# Reading an interface one swap at a time: a minibinder for the hydrolase M3202_12780

The target is M3202_12780, a putative bacterial metal-dependent hydrolase, or possibly one domain of it.

Target sequence: MDERYPIGLFESSEEPSSTAVKGWINEIERTPQALRTAVTGLDEEQLNTPYRAGGWTIRQVVHHLADSHLNAYMRFKLALTEDSPTIKPYNEQKWAELTDSQLPIDVSLQLIDALHERWVSLLRSLTPTDLEKAFFHPESGQVTLGWNIGNYAWHGKHHIAHITSLRVRKGW

Starting binder, 72 residues: SQEERIKFVEEQIFEKSEKIFDELDEDFPDAQDGEFVFIPGITVVNMDGNEVSYDALYQKQDGEWKLMMYMN

Backbone model:
Amino acid sequence: MDERYPIGLFESSEEPSSTAVKGWINEIERTPQALRTAVTGLDEEQLNTPYRAGGWTIRQVVHHLADSHLNAYMRFKLALTEDSPTIKPYNEQKWAELTDSQLPIDVSLQLIDALHERWVSLLRSLTPTDLEKAFFHPESGQVTLGWNIGNYAWHGKHHIAHITSLRVRKGW
Amino acid sequence: SQEERIKFVEEQIFEKSEKIFDELDEDFPDAQDGEFVFIPGITVVNMDGNEVSYDALYQKQDGEWKLMMYMN
């Protein structure tokens, strides 16, 4: 096996611990404010700056967080209300190229605020049995809700870290 | 089969990652072991002929970039 592909960052043979899940929910709750802090004071030129050569702009990353977390929220509700439903993947790159990704970031910051309020309320209501429920991703297979909480705590944290890292490199 | 669909996408992500490893070396020459880079928008074609796009996480380990996960 090629050592460069140690697949499964969250790969585990067992369910995540209750402590891990609680920590991840707290991280998701903090994501909207962490994002707002990360983008505070950026002007239009800065928002339109790619975080690496050929990459997305900060503006695209902010709108992507809204898109990605909206999809995630719906998948949680589908898995809680249906028996292992198949969800539809989406083309992240093409979504980031749509015209609403050119809007002022405040639109998505507000969306993320409201979305995460409902999402965290839902996540904190989940029983251990609920955390074992899953949805089926056509291109990735089964995803349990407990691990998916970790996926999205991590997703928000790392996208935000890329924004703050760019600011440090640029002296912004 | 589901297994075939997963492998079909996975092989393409691995192929694109080979180029991304070189790009990361160029873009982040001073990156230290343990640093992460998150690459959104990695686009591949599924078995149905439709584009699917992923976030992928890379980490520098022992002087080399490694693909740690990808998600959609």

Every structure and outcome here comes from a model's prediction rather than an experiment.

## The site

The binder meets the target with a helix and three strands. Its first two strands lie against a histidine-rich surface that includes target His155, His158, His159 and His162. Its third strand runs beside the target's N-terminal loop, around Arg4 and Tyr5. Its helix touches that loop too, as well as target Phe136 to Ser140.

Each trial makes one swap in the current lead, meaning the best design so far.

## Trial 1: histidine in place of Asn72

Predicted binding improves with histidine in place of Asn72. The binder's terminal asparagine hydrogen-bonds to target Arg75, Tyr90 and His137, whereas histidine rests against target His137 and Glu139. Elsewhere, binder Phe28 and Val37 gain contact with target Tyr51 while other packing disappears, so the contacts offer no simple explanation. The swap is carried forward.

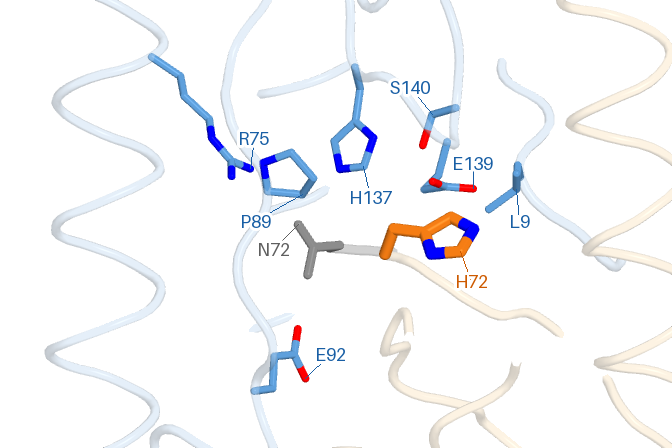
Histidine (orange) in place of Asn72 (gray), with target residues in blue, including Arg75, His137 and Glu139. Dashes in these pictures mark polar contacts in a single prediction; the discussion ignores those that don't recur across predictions.

## Trial 2: leucine in place of Gly41

With leucine in place of Gly41, the binder is expected to bind far less tightly. This first-strand glycine only grazes target Trp56, Glu92 and Gln93. Leucine may not fit, or the backbone may need glycine's flexibility, but the variant cannot be placed reliably enough to tell. Glycine stays.

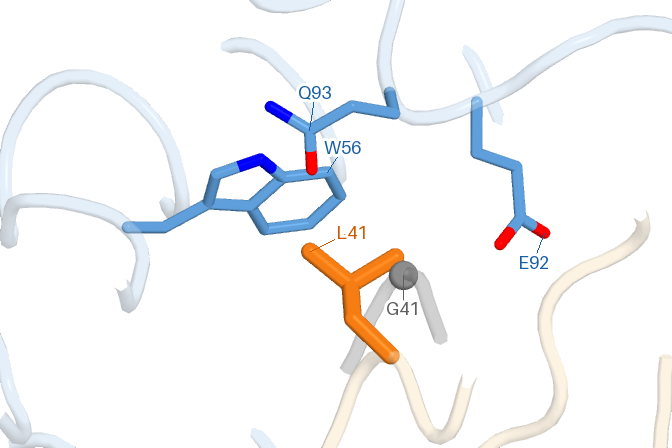
Leucine in place of Gly41, with target Trp56, Glu92 and Gln93.

## Trial 3: serine in place of Pro40

Where serine stands in place of Pro40, modelled affinity falls steeply. The first-strand proline nestles against target Trp56 and His159. Serine still touches Trp56 and adds hydrogen bonds to target Tyr51, His159 and His162, while binder Arg5 loses its salt bridge to target Glu139. The new bonds apparently cannot make up for the ring's shape and rigidity, and proline is retained.

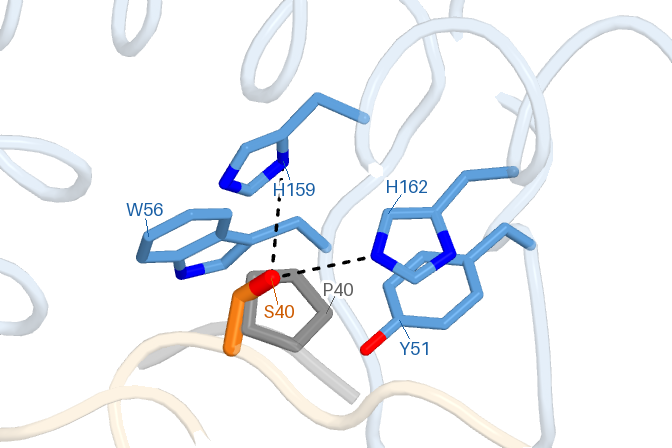
Serine in place of Pro40, with target Tyr51, Trp56, His159 and His162.

## Trial 4: methionine in place of Glu51

In a word, the prediction for methionine in place of Glu51 is worse. On the second strand, glutamate hydrogen-bonds to target Asn91 and pairs with the positive charge of target Lys94. Uncharged methionine merely brushes Asn91, so losing those polar links probably explains the drop. The swap is dropped.

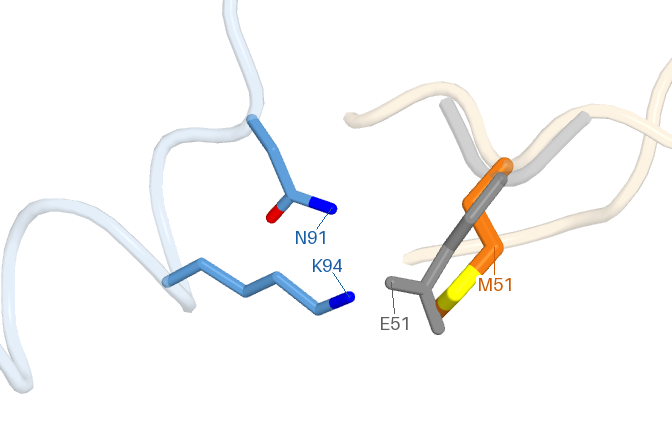
Methionine in place of Glu51, with target Asn91 and Lys94.

## Trial 5: tyrosine in place of Phe28

The computed effect of tyrosine in place of Phe28, judged against the current lead, is a large reduction in binding. This loop phenylalanine leans on target Tyr51 and Arg169. Tyrosine adds only a hydroxyl, which can be costly to bury, but with no dependable pose for the variant that remains a guess. Phenylalanine stays.

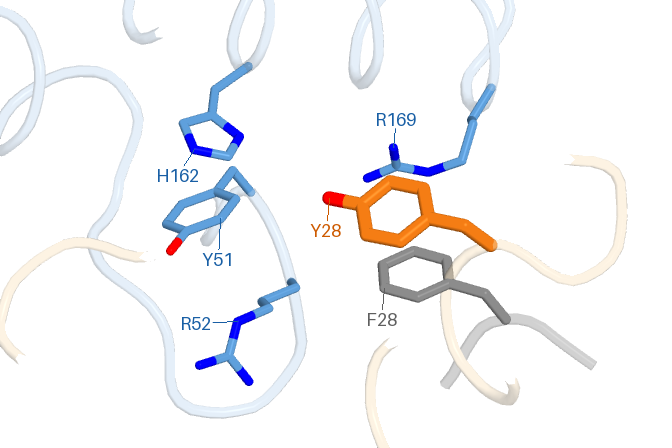
Tyrosine in place of Phe28, with target Tyr51, Arg52, His162 and Arg169.

## Trial 6: methionine in place of Gln2

With methionine in place of Gln2, the binder is predicted to hold on about as tightly as the current lead does. Both side chains reach target Phe136 from the start of the helix. Methionine gives up contact with target Gly141 and a hydrogen bond to the backbone of target Pro138, suggesting that these contribute little. The current lead is unchanged.

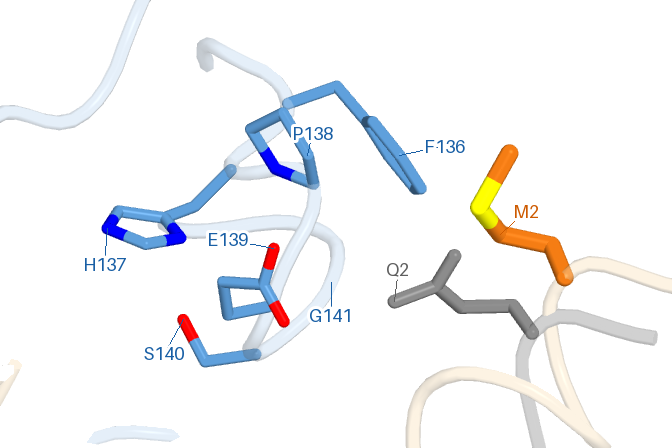
Methionine in place of Gln2, with target Phe136 through Gly141.

## Trial 7: proline in place of Phe38

Modelled binding improves with proline in place of Phe38. The first-strand phenylalanine lies against target Trp154, His158, His159 and His162. Proline keeps the histidine packing but loses Trp154 and a backbone hydrogen bond to His162.

Other contacts shift as well: binder Phe28 leaves target Tyr51 for Arg52 and His162, and a salt bridge from binder Asp30 to target Arg169 appears as one from binder Asp27 to target Arg52 goes. Proline restricts the backbone and may hold this stretch in a better-fitting shape. This design, which also carries His72, becomes the current lead.

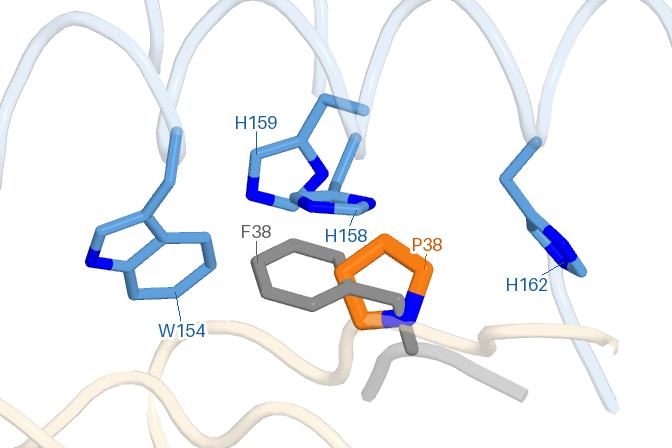
Proline in place of Phe38, with target Trp154, His158, His159 and His162.

## Trial 8: tryptophan in place of Met71

With tryptophan in place of Met71, expect much weaker binding. The flexible third-strand methionine fits against target Asn151, Tyr152 and His155, while tryptophan keeps only His155. Its broad, rigid ring probably cannot follow the same contour. Methionine is kept.

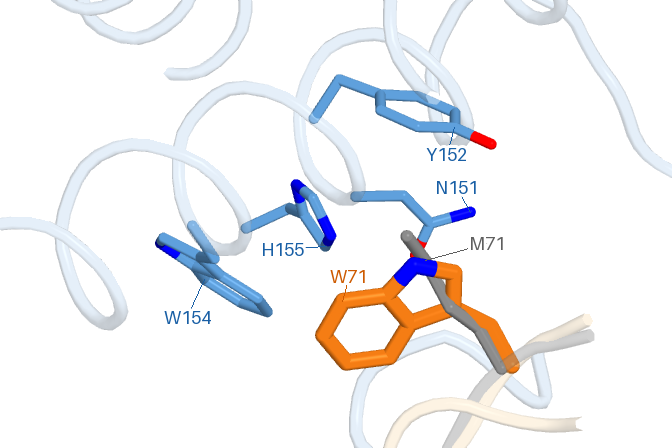
Tryptophan in place of Met71, with target Asn151, Tyr152, Trp154 and His155.

## Trial 9: valine in place of Ile6

Where valine stands in place of Ile6, computed affinity is preserved. The helix isoleucine only skims target Glu139 and Ser140, and valine settles against Ser140. Both are branched and nonpolar, and the extra carbon seems to matter little. Without a gain, isoleucine stays.

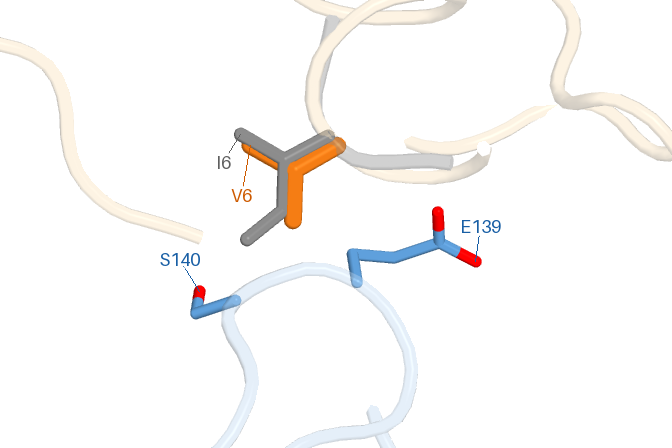
Valine in place of Ile6, with target Glu139 and Ser140.

## Trial 10: isoleucine in place of Lys66

The one-word prediction for isoleucine in place of Lys66 is neutral. Isoleucine keeps this third-strand position's packing against target Arg4 and Pro6 but loses contact with target Glu3, including a hydrogen bond to its backbone. Lysine's charged tip therefore looks dispensable, though the swap is not adopted.

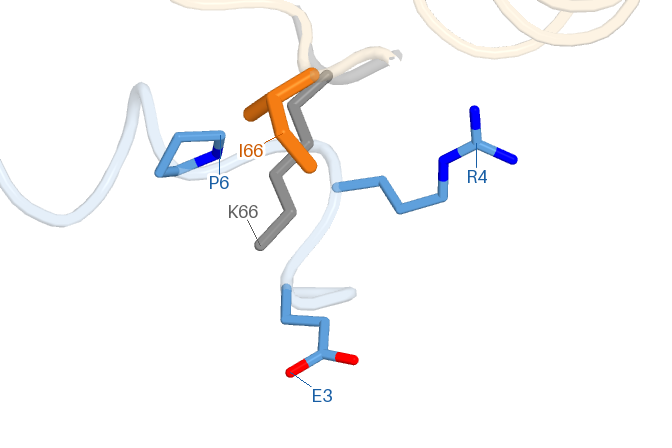
Isoleucine in place of Lys66, with target Glu3, Arg4 and Pro6.

## Trial 11: arginine in place of Glu10

Judged against the current lead, arginine in place of Glu10 reduces predicted binding. This helix glutamate has no lasting contact with the target, and arginine scarcely reaches target Leu9. The contacts do not explain the loss, although reversing a charge could disturb the binder itself. Glutamate remains.

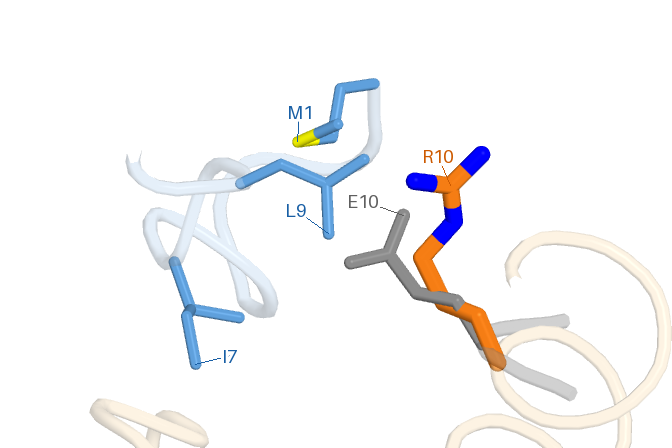
Arginine in place of Glu10, with target Met1, Ile7 and Leu9.

## Trial 12: serine in place of Pro38

With serine in place of Pro38, the modelled binder holds on far more loosely than the current lead. Serine touches target His158 and makes a backbone hydrogen bond to target His162, but lacks proline's packing against His159 and His162. Binder Phe28 also leaves target His162, and binder Asp30 loses target Arg169. Both contacts arrived with proline, which supports the idea that it organizes this region. Proline stays.

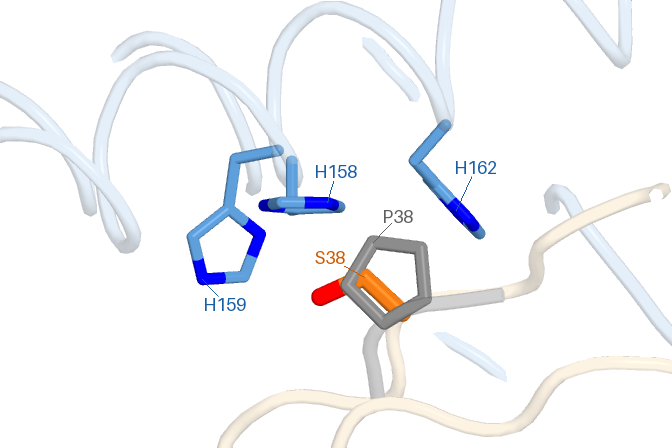
Serine in place of Pro38, with target His158, His159 and His162.

## Trial 13: asparagine in place of His72

Computed binding improves with asparagine in place of His72. Histidine only rests on target His137 and Glu139, whereas asparagine restores hydrogen bonds to target Arg75, Tyr90 and His137, along with packing against target Pro89 and Tyr90.

This reverses trial 1, yet both swaps come out ahead. The binder now has Pro38, so the preference may depend on context, or it may reflect variability in the predictions. Asparagine is carried forward.

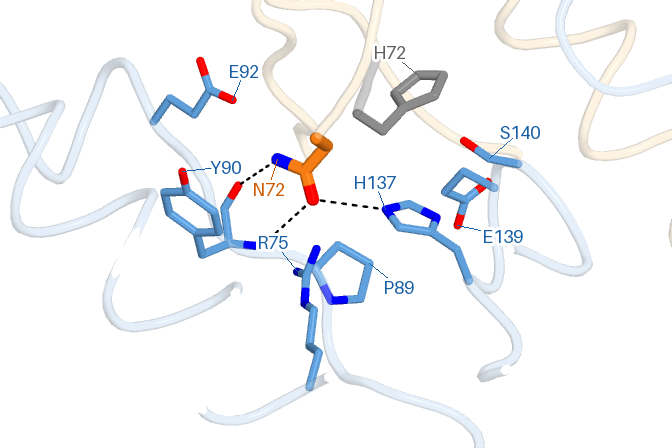
Asparagine in place of His72, with target Arg75, Pro89, Tyr90, His137 and Glu139.

## Trial 14: leucine in place of Gly41

With leucine in place of Gly41, the updated binder is expected to bind far less tightly. Glycine again makes only glancing contact with target Trp56, Glu92 and Gln93, and the variant again has no trustworthy pose. Evidently a residue can matter while hardly touching the target. Glycine is kept.

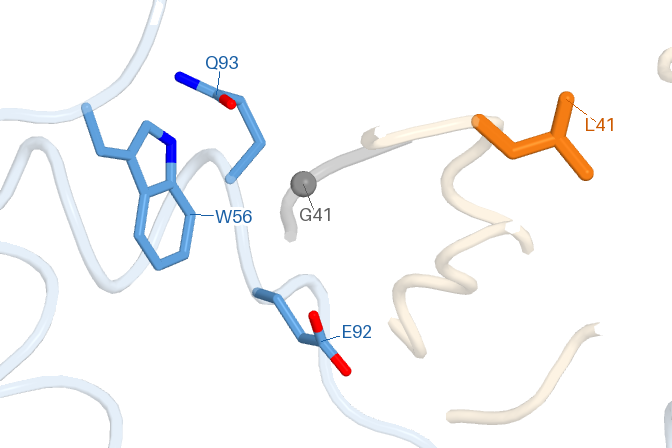
Leucine in place of Gly41, overlaid on the earlier design's pose, with target Trp56, Glu92 and Gln93.

## Trial 15: valine in place of Ile6

Where valine is put in place of Ile6 again, predicted affinity is preserved. Either side chain sits against target Ser140, which suggests that the shorter one is enough. The current lead stands.

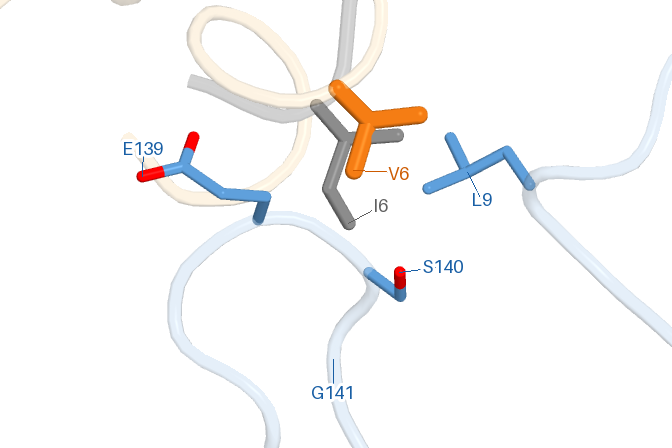
Valine in place of Ile6, with target Leu9, Glu139, Ser140 and Gly141.

## Trial 16: leucine in place of Glu64

Summed up in a word, leucine in place of Glu64 is computed to be neutral. The third-strand glutamate forms a salt bridge with target Arg4, and leucine packs against that residue instead. Arginine has a hydrocarbon stem as well as a charged tip, so one interaction may replace the other. Glutamate stays.

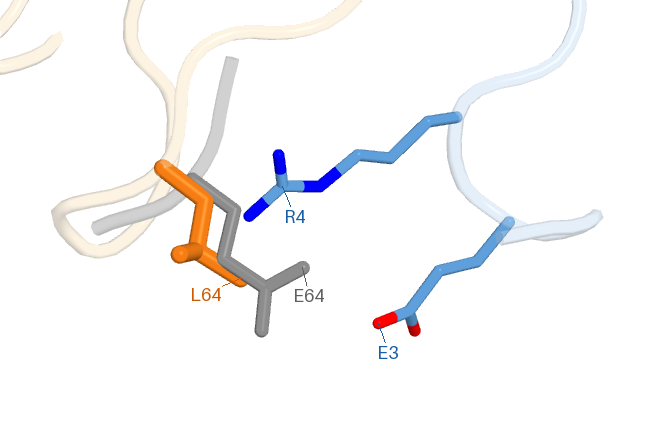
Leucine in place of Glu64, with target Glu3 and Arg4.

## Trial 17: valine in place of Phe36

The modelled effect of valine in place of Phe36 on binding is neutral relative to the current lead. Both residues contact target His158 from the first strand, so an aromatic ring appears unnecessary here. The swap is not taken up.

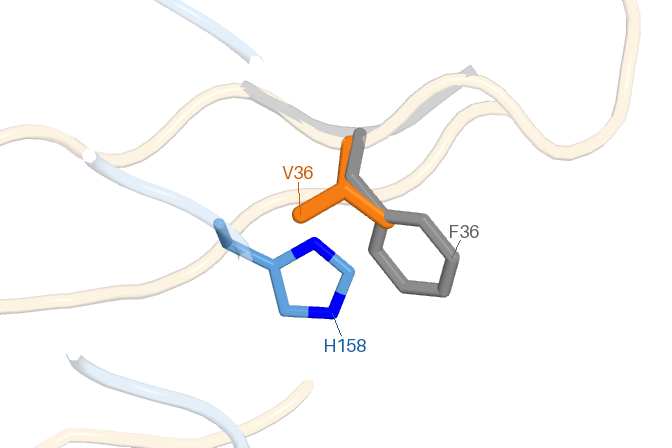
Valine in place of Phe36, with target His158.

## Trial 18: leucine in place of Asp55

With leucine in place of Asp55, the binder's predicted grip is far looser than the current lead's. The second-strand aspartate hydrogen-bonds to target His64, His155 and His159, despite sitting near the like charge of target Glu92. Leucine keeps the His155 packing and a backbone hydrogen bond to Glu92, but cannot hydrogen-bond to the histidines. Losing that network probably outweighs any relief from repulsion. Aspartate stays.

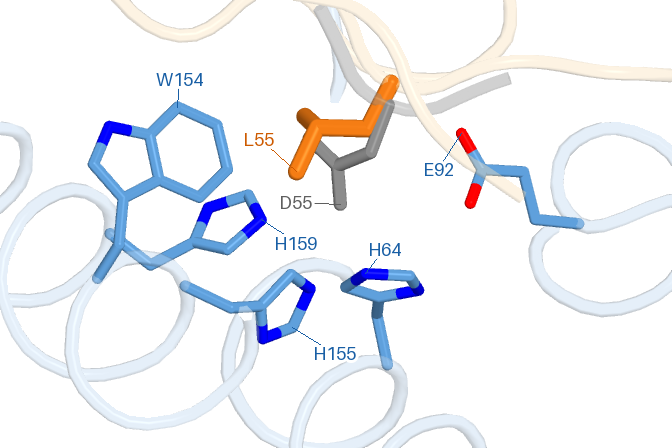
Leucine in place of Asp55, with target His64, Glu92, His155 and His159.

## The final design

The best design overall is the one from trial 13: SQEERIKFVEEQIFEKSEKIFDELDEDFPDAQDGEFVPIPGITVVNMDGNEVSYDALYQKQDGEWKLMMYMN

Because position 72 returns to asparagine, it differs from the start only by proline in place of Phe38. It is predicted to bind far better than the starting binder, and its interface is modelled with confidence.

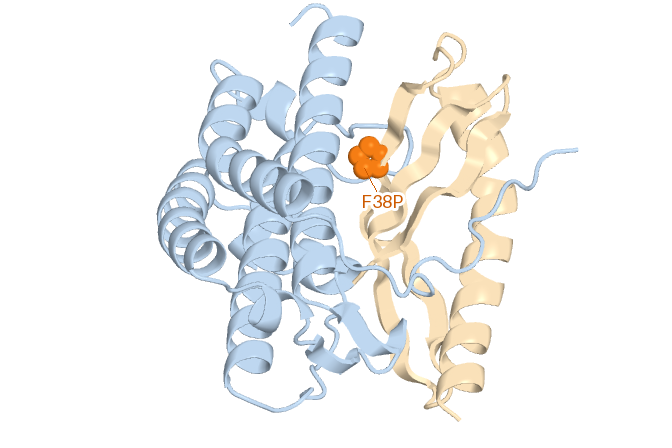
The final complex, with the target pale blue, the binder pale orange and the changed side chain, Pro38, as orange spheres.

## What this target wants from a binder

The predictions favor a close fit to the target's histidine-rich surface. On the binder, that means rigid prolines at 38 and 40, a hydrogen-bonding aspartate at 55, flexible methionine at 71, phenylalanine at 28 and glycine at 41. They also favor glutamate at 51, facing target Lys94, and, with Pro38 present, asparagine at 72.

Binder positions 2, 6, 36, 64 and 66 tolerate the nonpolar replacements tried, without gain. Binder Phe14, Phe21 and Leu67 pack against target Tyr5, but their importance is untested.

The predictions argue against added bulk at binder positions 41 and 71, serine at 38 or 40, tyrosine at 28, arginine at 10, and nonpolar replacements for the acids at 51 and 55.